# A nanobody against the phosphocarrier protein HPr

The target is an HPr family phosphocarrier protein from a Deltaproteobacteria bacterium. Its site is mostly helical, with nonpolar side chains such as methionine and leucine lying among arginines and an aspartate.

Target sequence: MADESNLRAQLTLKNKQGLHARAAAVFVRALAGLKAEVSVTWQDRVVNGRSMLDLMTLGAPYGSVLEIQINGADADAALAALSKVAEDRFYEE

Starting nanobody: QVQLQESGGGLVQAGGSLRLSCAASGSTYSILAMGWYRQAPGKEREFVAGILRDGDTFYADSVKGRFTISRDNDTVYLQMNSLKPEDTAVYYCAAVARRRGVSSRPITYWGQGTQVTVSS

Predicted complex (target, then binder):
Amino acid sequence: MADESNLRAQLTLKNKQGLHARAAAVFVRALAGLKAEVSVTWQDRVVNGRSMLDLMTLGAPYGSVLEIQINGADADAALAALSKVAEDRFYEE
Amino acid sequence: QVQLQESGGGLVQAGGSLRLSCAASGSTYSILAMGWYRQAPGKEREFVAGILRDGDTFYADSVKGRFTISRDNDTVYLQMNSLKPEDTAVYYCAAVARRRGVSSRPITYWGQGTQVTVSS
Repeated sequence: MADESNLRAQLTLKNKQGLHARAAAVFVRALAGLKAEVSVTWQDRVVNGRSMLDLMTLGAPYGSVLEIQINGADADAALAALSKVAEDRFYEE
Repeated sequence: QVQLQESGGGLVQAGGSLRLSCAASGSTYSILAMGWYRQAPGKEREFVAGILRDGDTFYADSVKGRFTISRDNDTVYLQMNSLKPEDTAVYYCAAVARRRGVSSRPITYWGQGTQVTVSS
């Protein structure tokens, strides 16, 4: 009960390749060790944010705005981690 | 286009093991990642395991420690140990691929599915 947090946010893909294999891996690894469920919505598709293949199946290109829903004890940390990775263009162009 | 041929499904007792394989073919595409999904009756298809071209692996929490994904070129394997009735589902191979020599969005290809049934 007390450790439950529910956050909703938007994340813009600023890397030129969008949510391809490497970016999806970086996304998933940013959540490593954090106790949070992450859902990602784009174009009416909702996928599991801890699954790199699910993220890749969105096909979200450069400039896409992802709807992120985060639930769990570490939701604030998860949002911060994902925001940082997105600001850093998933460590690529 | 990429064609995916799955094999290895079947009926097994709880606690048993199965090994799934999926061979991808397609001369004009570059396979970027491969993996497995499953779908139980009345449920949505869910991610099970994935492997990138460079060998990095990813697993759903429900299968960590019991399932191992591996790859040999364009063939992916899923070793399933300590199977539970809850693992009963149709297992689908998936491949994320891009057409060679063209800057295009990757396309996801799916196999036809192979049934895994775990009896108690």

Nothing here has been made or tested: the structures and the binding effects are all computed. Residues are numbered sequentially along each chain, not by an antibody scheme.

At the start, the binder's CDR1 residues Leu32 and Ala33 rest on target Met56, and CDR3's Val96 meets target Leu53 and Met56. In the framework, Tyr37 packs against target Leu53 and hydrogen-bonds to target Asp54, while Phe47 lies against target Ser51 and Leu53. CDR2 faces target Ala25, Val28, Arg29 and Met52.

Each trial mutates the template, meaning the best design so far, and is compared with it. Mutations always refer to the binder.

## CDR1, CDR2 and the target's helices

Trial 1. Is there any binding benefit from L52F?

Prediction: None; it is a liability. Binder Leu52, in CDR2, packs against target Met52, but with phenylalanine the complex has no reliable pose. An aromatic ring often suits methionine, so the trouble may be fitting a rigid, flat group into this space.

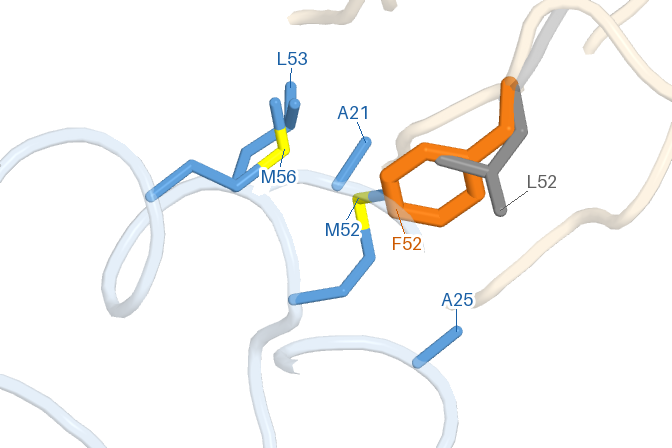
L52F is overlaid on the template's pose near target Ala21, Ala25 and Met52, with the old side chain gray, the new one orange and target residues blue. Only one of the repeated predictions is pictured each time, with dashes for its possible hydrogen bonds; the description keeps to bonds found in a majority of the models.

Trial 2. Is it true that G35N/D56G would leave binding unaffected?

Prediction: No, binding drops. Binder Gly35, in CDR1, only grazes target Leu53, while CDR2's Asp56 packs against target Arg29 and forms a salt bridge with it. The variant finds no convincing pose. A polar amide beside leucine or the lost charge could be responsible, and this pair cannot separate them.

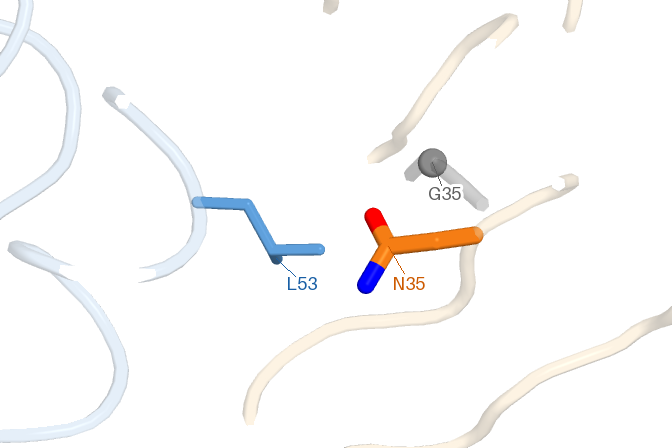
G35N is shown beside target Leu53.

Trial 3. Suppose we are choosing a variant to order: does A33L/D56L bind better or worse than the template?

Prediction: Worse. Binder Ala33 sits against target Met56, where leucine needs considerably more room, and leucine at binder position 56 cannot pair with the charge of target Arg29. The docking becomes uncertain, and neither mutation can be singled out.

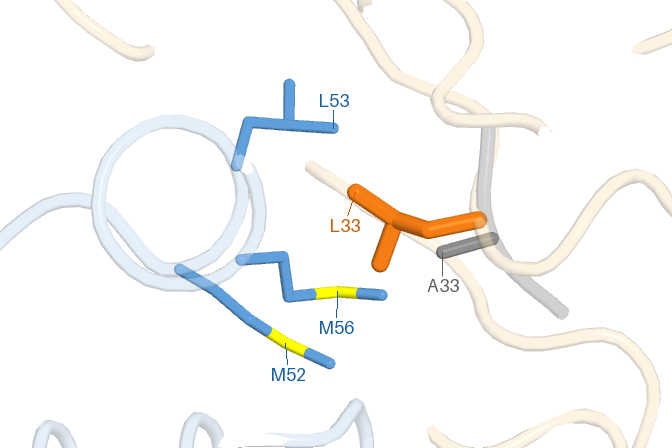
A33L is shown with target Met52, Leu53 and Met56.

Trial 4. If F58D were adopted, would it be worth keeping for binding?

Prediction: Not especially; binding barely changes. CDR2's Phe58 covers target Ala25, Val28, Arg29 and Met52. Aspartate trades that packing for a salt bridge with Arg29. Elsewhere, binder Tyr37 loses its hydrogen bond to the backbone of target Asp54, and binder Asp56 stops packing on Arg29. Gain and losses seem to cancel, and the template stays.

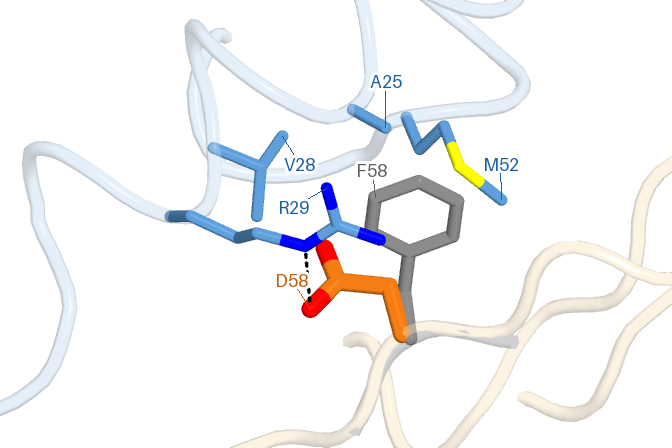
F58D is shown with target Ala25, Val28, Arg29 and Met52.

Trial 5. Does L52Y bring any binding benefit?

Prediction: None; it counts against the design. Tyrosine replaces the binder leucine that meets target Met52, and no dependable pose emerges. Adding a hydroxyl does not rescue the ring, which again suggests a poor fit.

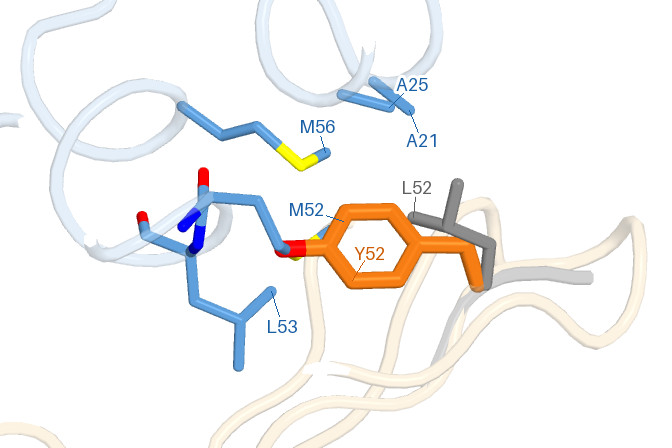
L52Y is overlaid on the template's pose near target Ala21, Ala25 and Met52.

## CDR3 and the contact with target Arg29

Trial 6. Would R98A leave binding unaffected?

Prediction: Yes, essentially. Neither arginine nor alanine at this CDR3 position touches the target consistently. Contacts shift elsewhere: binder Leu52 reaches target Ala21, binder Arg105 nears target Arg45, and binder Asp56 and Phe58 lose packing on target Arg29 and Val28, respectively. With no net gain, Arg98 stays.

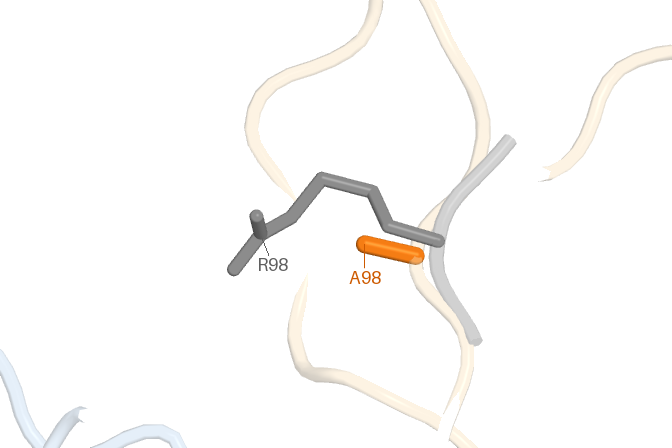
R98A is shown with no target residue close enough to draw.

Trial 7. Would a T108L variant bind better or worse than the template?

Prediction: Better; binding improves. CDR3's Thr108 only brushes target Thr57, whereas leucine packs against target Leu53, plausibly extending the nonpolar cover around it.

Binder Asp61 also gains a hydrogen bond to the backbone of target Gly33, and binder Arg105 settles against target Arg45 despite their like charges. Binder Asp56 and Phe58 give up packing on target Arg29 and Val28, respectively. T108L enters the template.

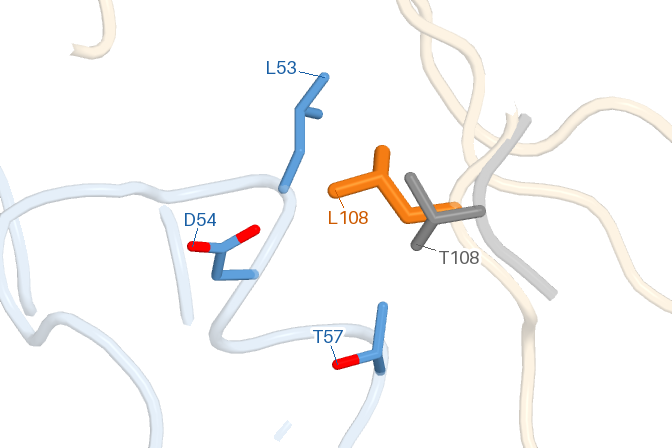
T108L is shown with target Leu53, Asp54 and Thr57.

Trial 8. Would D56N be worth keeping?

Prediction: Not especially; binding hardly moves. Binder Asp56 forms a salt bridge with target Arg29, while the neutral asparagine makes no lasting contact. That bridge therefore seems to contribute little in this template, and the earlier paired losses cannot simply be blamed on removing it. Asp56 stays.

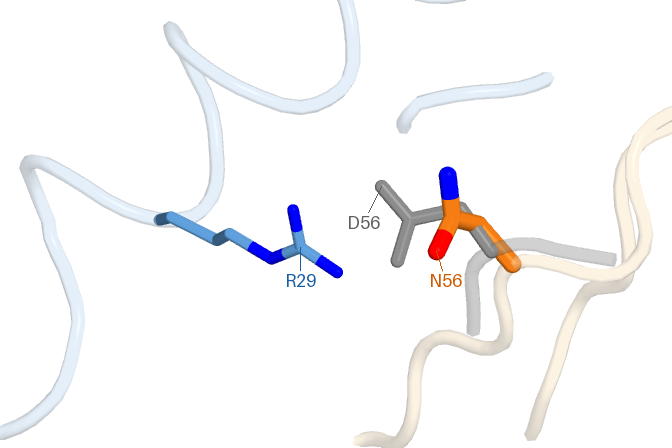
D56N is shown beside target Arg29.

Trial 9. Any binding benefit from I107Q?

Prediction: No benefit, no harm. Isoleucine and glutamine at this CDR3 position both just skim target Thr57. So little contact probably leaves the target indifferent to polarity here, and the template is unchanged.

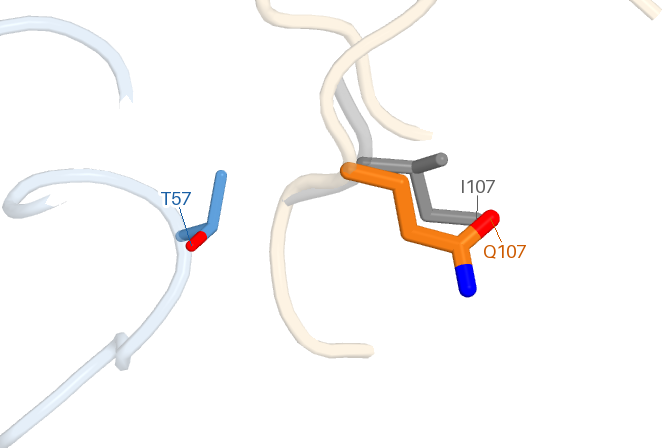
I107Q is shown beside target Thr57.

Trial 10. Is it true that A94Q would make no difference to binding?

Prediction: No, binding falls. Binder Ala94, at the base of CDR3, scarcely reaches target Leu53. Glutamine packs against it, and binder Leu108 gains contact with target Thr57. More contact is not necessarily better: the longer side chain may crowd this spot, and it brings an amide to a nonpolar surface.

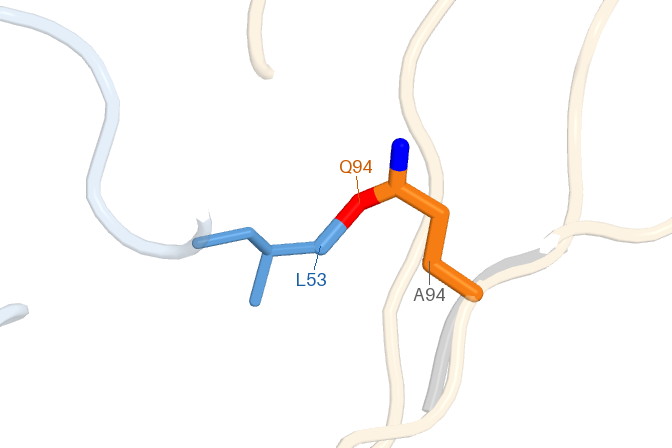
A94Q is shown beside target Leu53.

## Around target Met52, Leu53 and Met56

Trial 11. Should we expect L52W to bind better or worse?

Prediction: Worse. Binder Leu52 now packs on target Ala21 and Met52. Tryptophan keeps these and adds target Ala25, but binder Tyr37 loses a hydrogen bond to target Asp54. The large ring may shift the binder at the expense of contacts elsewhere, consistent with the other aromatics tried here.

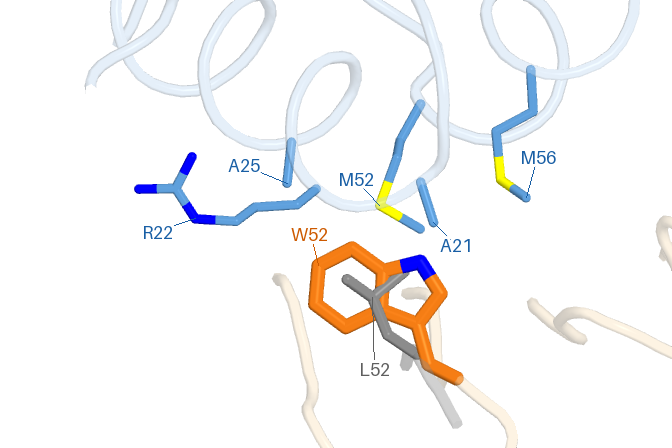
L52W is shown with target Ala21, Ala25 and Met52.

Trial 12. If we adopted A94L, would it earn its place?

Prediction: No, binding declines. Leucine makes no more contact with target Leu53 than alanine does, and binder Leu108 loses its packing on that residue. Since both a polar and a nonpolar replacement fare worse, size is the likelier problem at binder position 94.

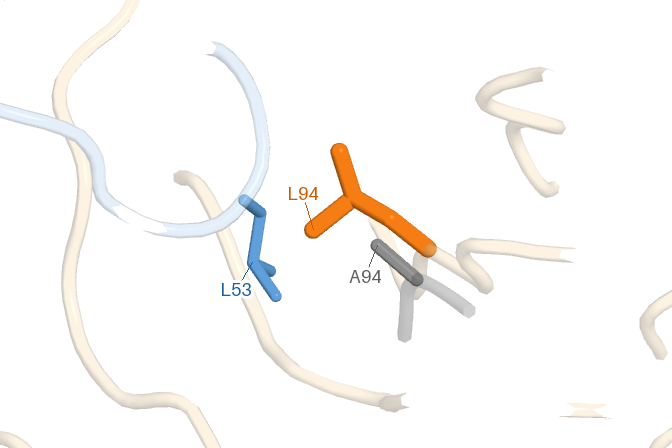
A94L is shown beside target Leu53.

Trial 13. Is there anything to gain from L32E/I51L?

Prediction: No gain, but no harm. Binder Leu32 packs on target Met56, which glutamate only grazes. In CDR2, Ile51 has no consistent contact, and leucine just reaches target Met52. Either both changes matter little or they offset each other. Neither is kept.

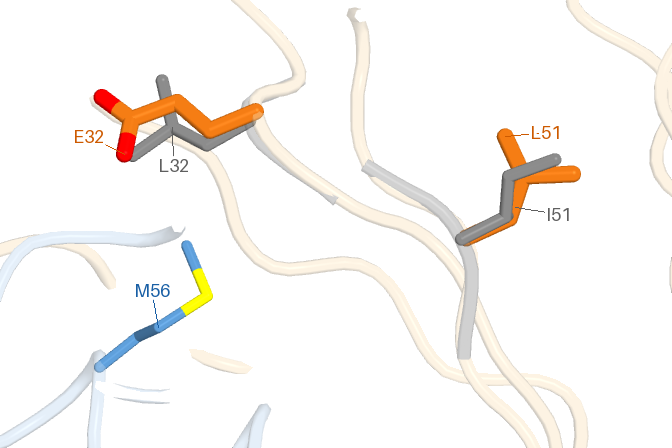
L32E/I51L is shown with target Met56.

Trial 14. Would binding be unaffected by F58Y?

Prediction: No, binding rises. Tyrosine preserves the packing of binder Phe58 on target Ala25, Arg29 and Met52, and adds a hydrogen bond to Arg29. That bond is the likely source of the gain, since it comes without giving up nonpolar contact. F58Y joins T108L in the template.

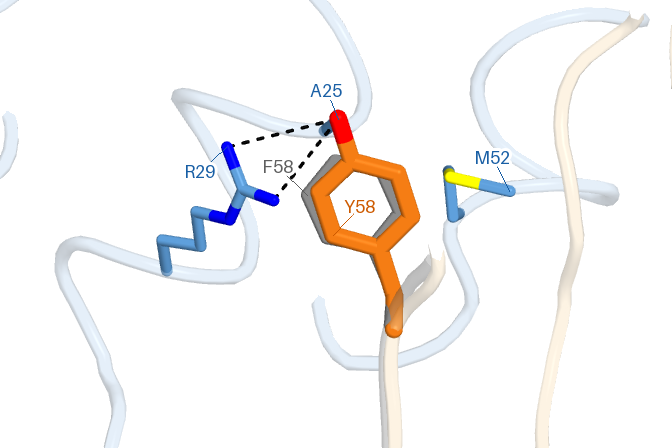
F58Y is shown with target Ala25, Arg29 and Met52.

Trial 15. Compared with the template, does I51Q/L52V bind better or worse?

Prediction: Worse; binding drops. Glutamine at binder position 51 grazes target Met52 just as isoleucine does, and valine at 52 keeps leucine's partners, target Ala21 and Met52. The contacts do not explain the loss. Valine might fill the space less well, or glutamine might unsettle CDR2.

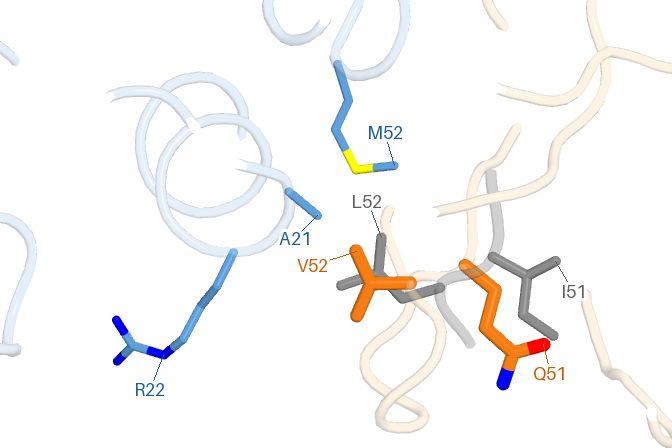
I51Q/L52V is shown with target Ala21, Arg22 and Met52.

Trial 16. Would S30I/Y58V be worth adopting?

Prediction: Yes, binding improves greatly. Binder position 30, in CDR1, has no consistent target contact as serine or isoleucine. Valine at binder position 58 gives up tyrosine's hydrogen bond to target Arg29, but keeps the packing on target Ala25, Arg29 and Met52 and adds Val28. Binder Leu52 also reaches target Arg22 and Ala25, while binder Tyr37 loses a hydrogen bond to target Ser51.

A compact nonpolar side chain may let CDR2 sit closer to the helix. Neither mutation is tried alone, however, so an indirect effect of Ile30 remains possible. Both enter the template.

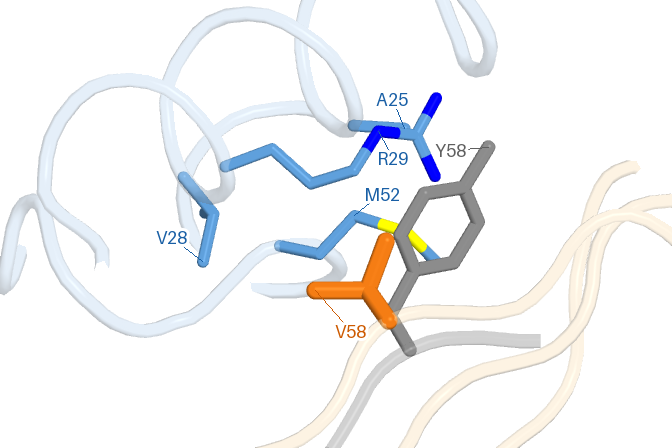
Y58V is shown with target Ala25, Val28, Arg29 and Met52.

## The rim and the bases of the loops

Trial 17. Does R105K offer any binding benefit?

Prediction: Neither benefit nor harm. CDR3's Arg105 packs on target Arg45, Thr57 and Leu58, placing its positive charge near that of Arg45. Lysine holds no steady contact. Lost packing may be balanced by relief from repulsion, and Arg105 stays.

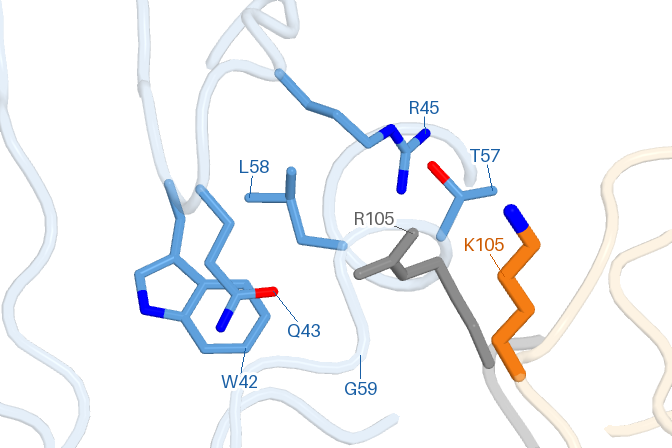
R105K is shown with target Arg45, Thr57 and Leu58.

Trial 18. Is it true that T57P would leave binding as it is?

Prediction: Yes, essentially. Binder Thr57, in CDR2, makes a backbone hydrogen bond to target Arg29, and proline preserves it. Proline has no backbone NH but retains the carbonyl, presumably the group involved. Binder Leu52 loses contact with target Ala25 at no evident cost. Thr57 stays.

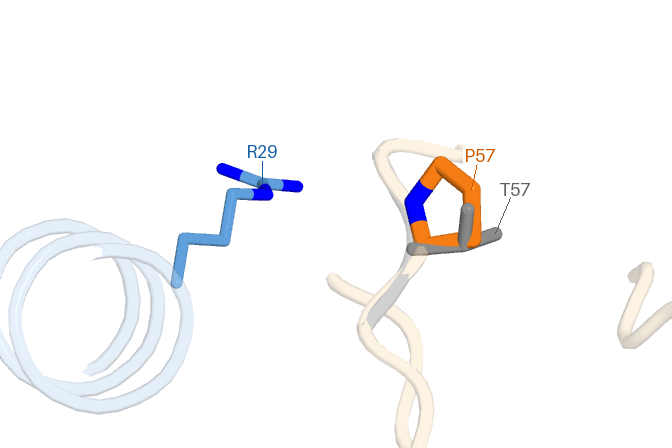
T57P is shown beside target Arg29.

Trial 19. Would an I51V/A94F variant bind better or worse?

Prediction: Far worse. In the template, binder Ile51 and Ala94 lightly touch target Met52 and Leu53, respectively. The variant has no trustworthy pose. Crowding by phenylalanine would fit the other results at position 94, though a contribution from valine cannot be excluded.

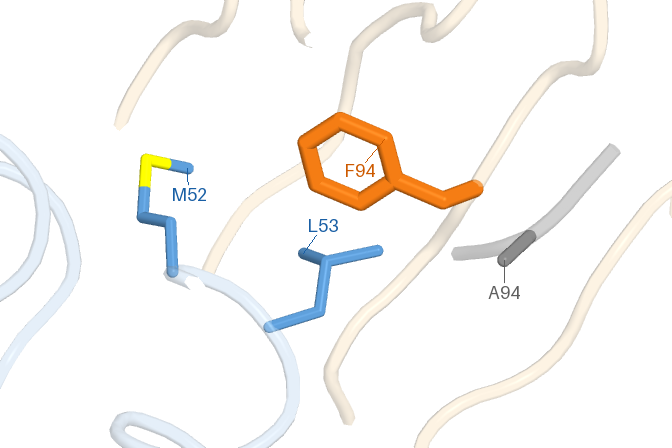
A94F is shown with target Met52 and Leu53.

## The whole interface

The best design is the template from trial 16, carrying S30I/F58V/T108L relative to the start. It is predicted to bind far better than the starting nanobody, and its modelled interface is confident.

Final sequence: QVQLQESGGGLVQAGGSLRLSCAASGSTYIILAMGWYRQAPGKEREFVAGILRDGDTVYADSVKGRFTISRDNDTVYLQMNSLKPEDTAVYYCAAVARRRGVSSRPILYWGQGTQVTVSS

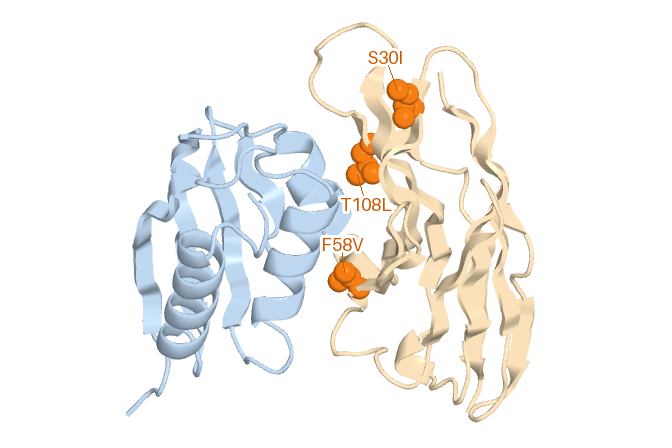
The final complex has the target in pale blue, the binder in pale orange and the side chains that differ from the start as orange spheres.

The predictions favor nonpolar cover for target Met52, Leu53 and Met56. Binder Leu108 joins Val96 and Tyr37 on Leu53, while binder Leu32, Ala33 and Val96 meet Met56. Binder Phe47 lies against target Ser51 and Met52, and Tyr37 hydrogen-bonds to target Asp54, although these framework residues are never varied.

Along the helix bearing target Ala25 and Arg29, the predictions favor modest aliphatic side chains: leucine at binder position 52 and valine at 58, the latter tried only together with Ile30. Tyrosine at 58 also improves on phenylalanine, so that position appears to accept more than one solution.

Charged contacts surround this core in the model, with binder Asp54, Asp56 and Asp61 pairing with target Arg22, Arg29 and Arg50, respectively. Only Asp56 among them is varied, and its charge appears dispensable. Binder positions 57, 98, 105 and 107 each tolerate the substitution tried.

What the predictions disfavor is bulk in two places: an aromatic ring at binder position 52, and the larger replacements for alanine at 94, even when they add contact with the target.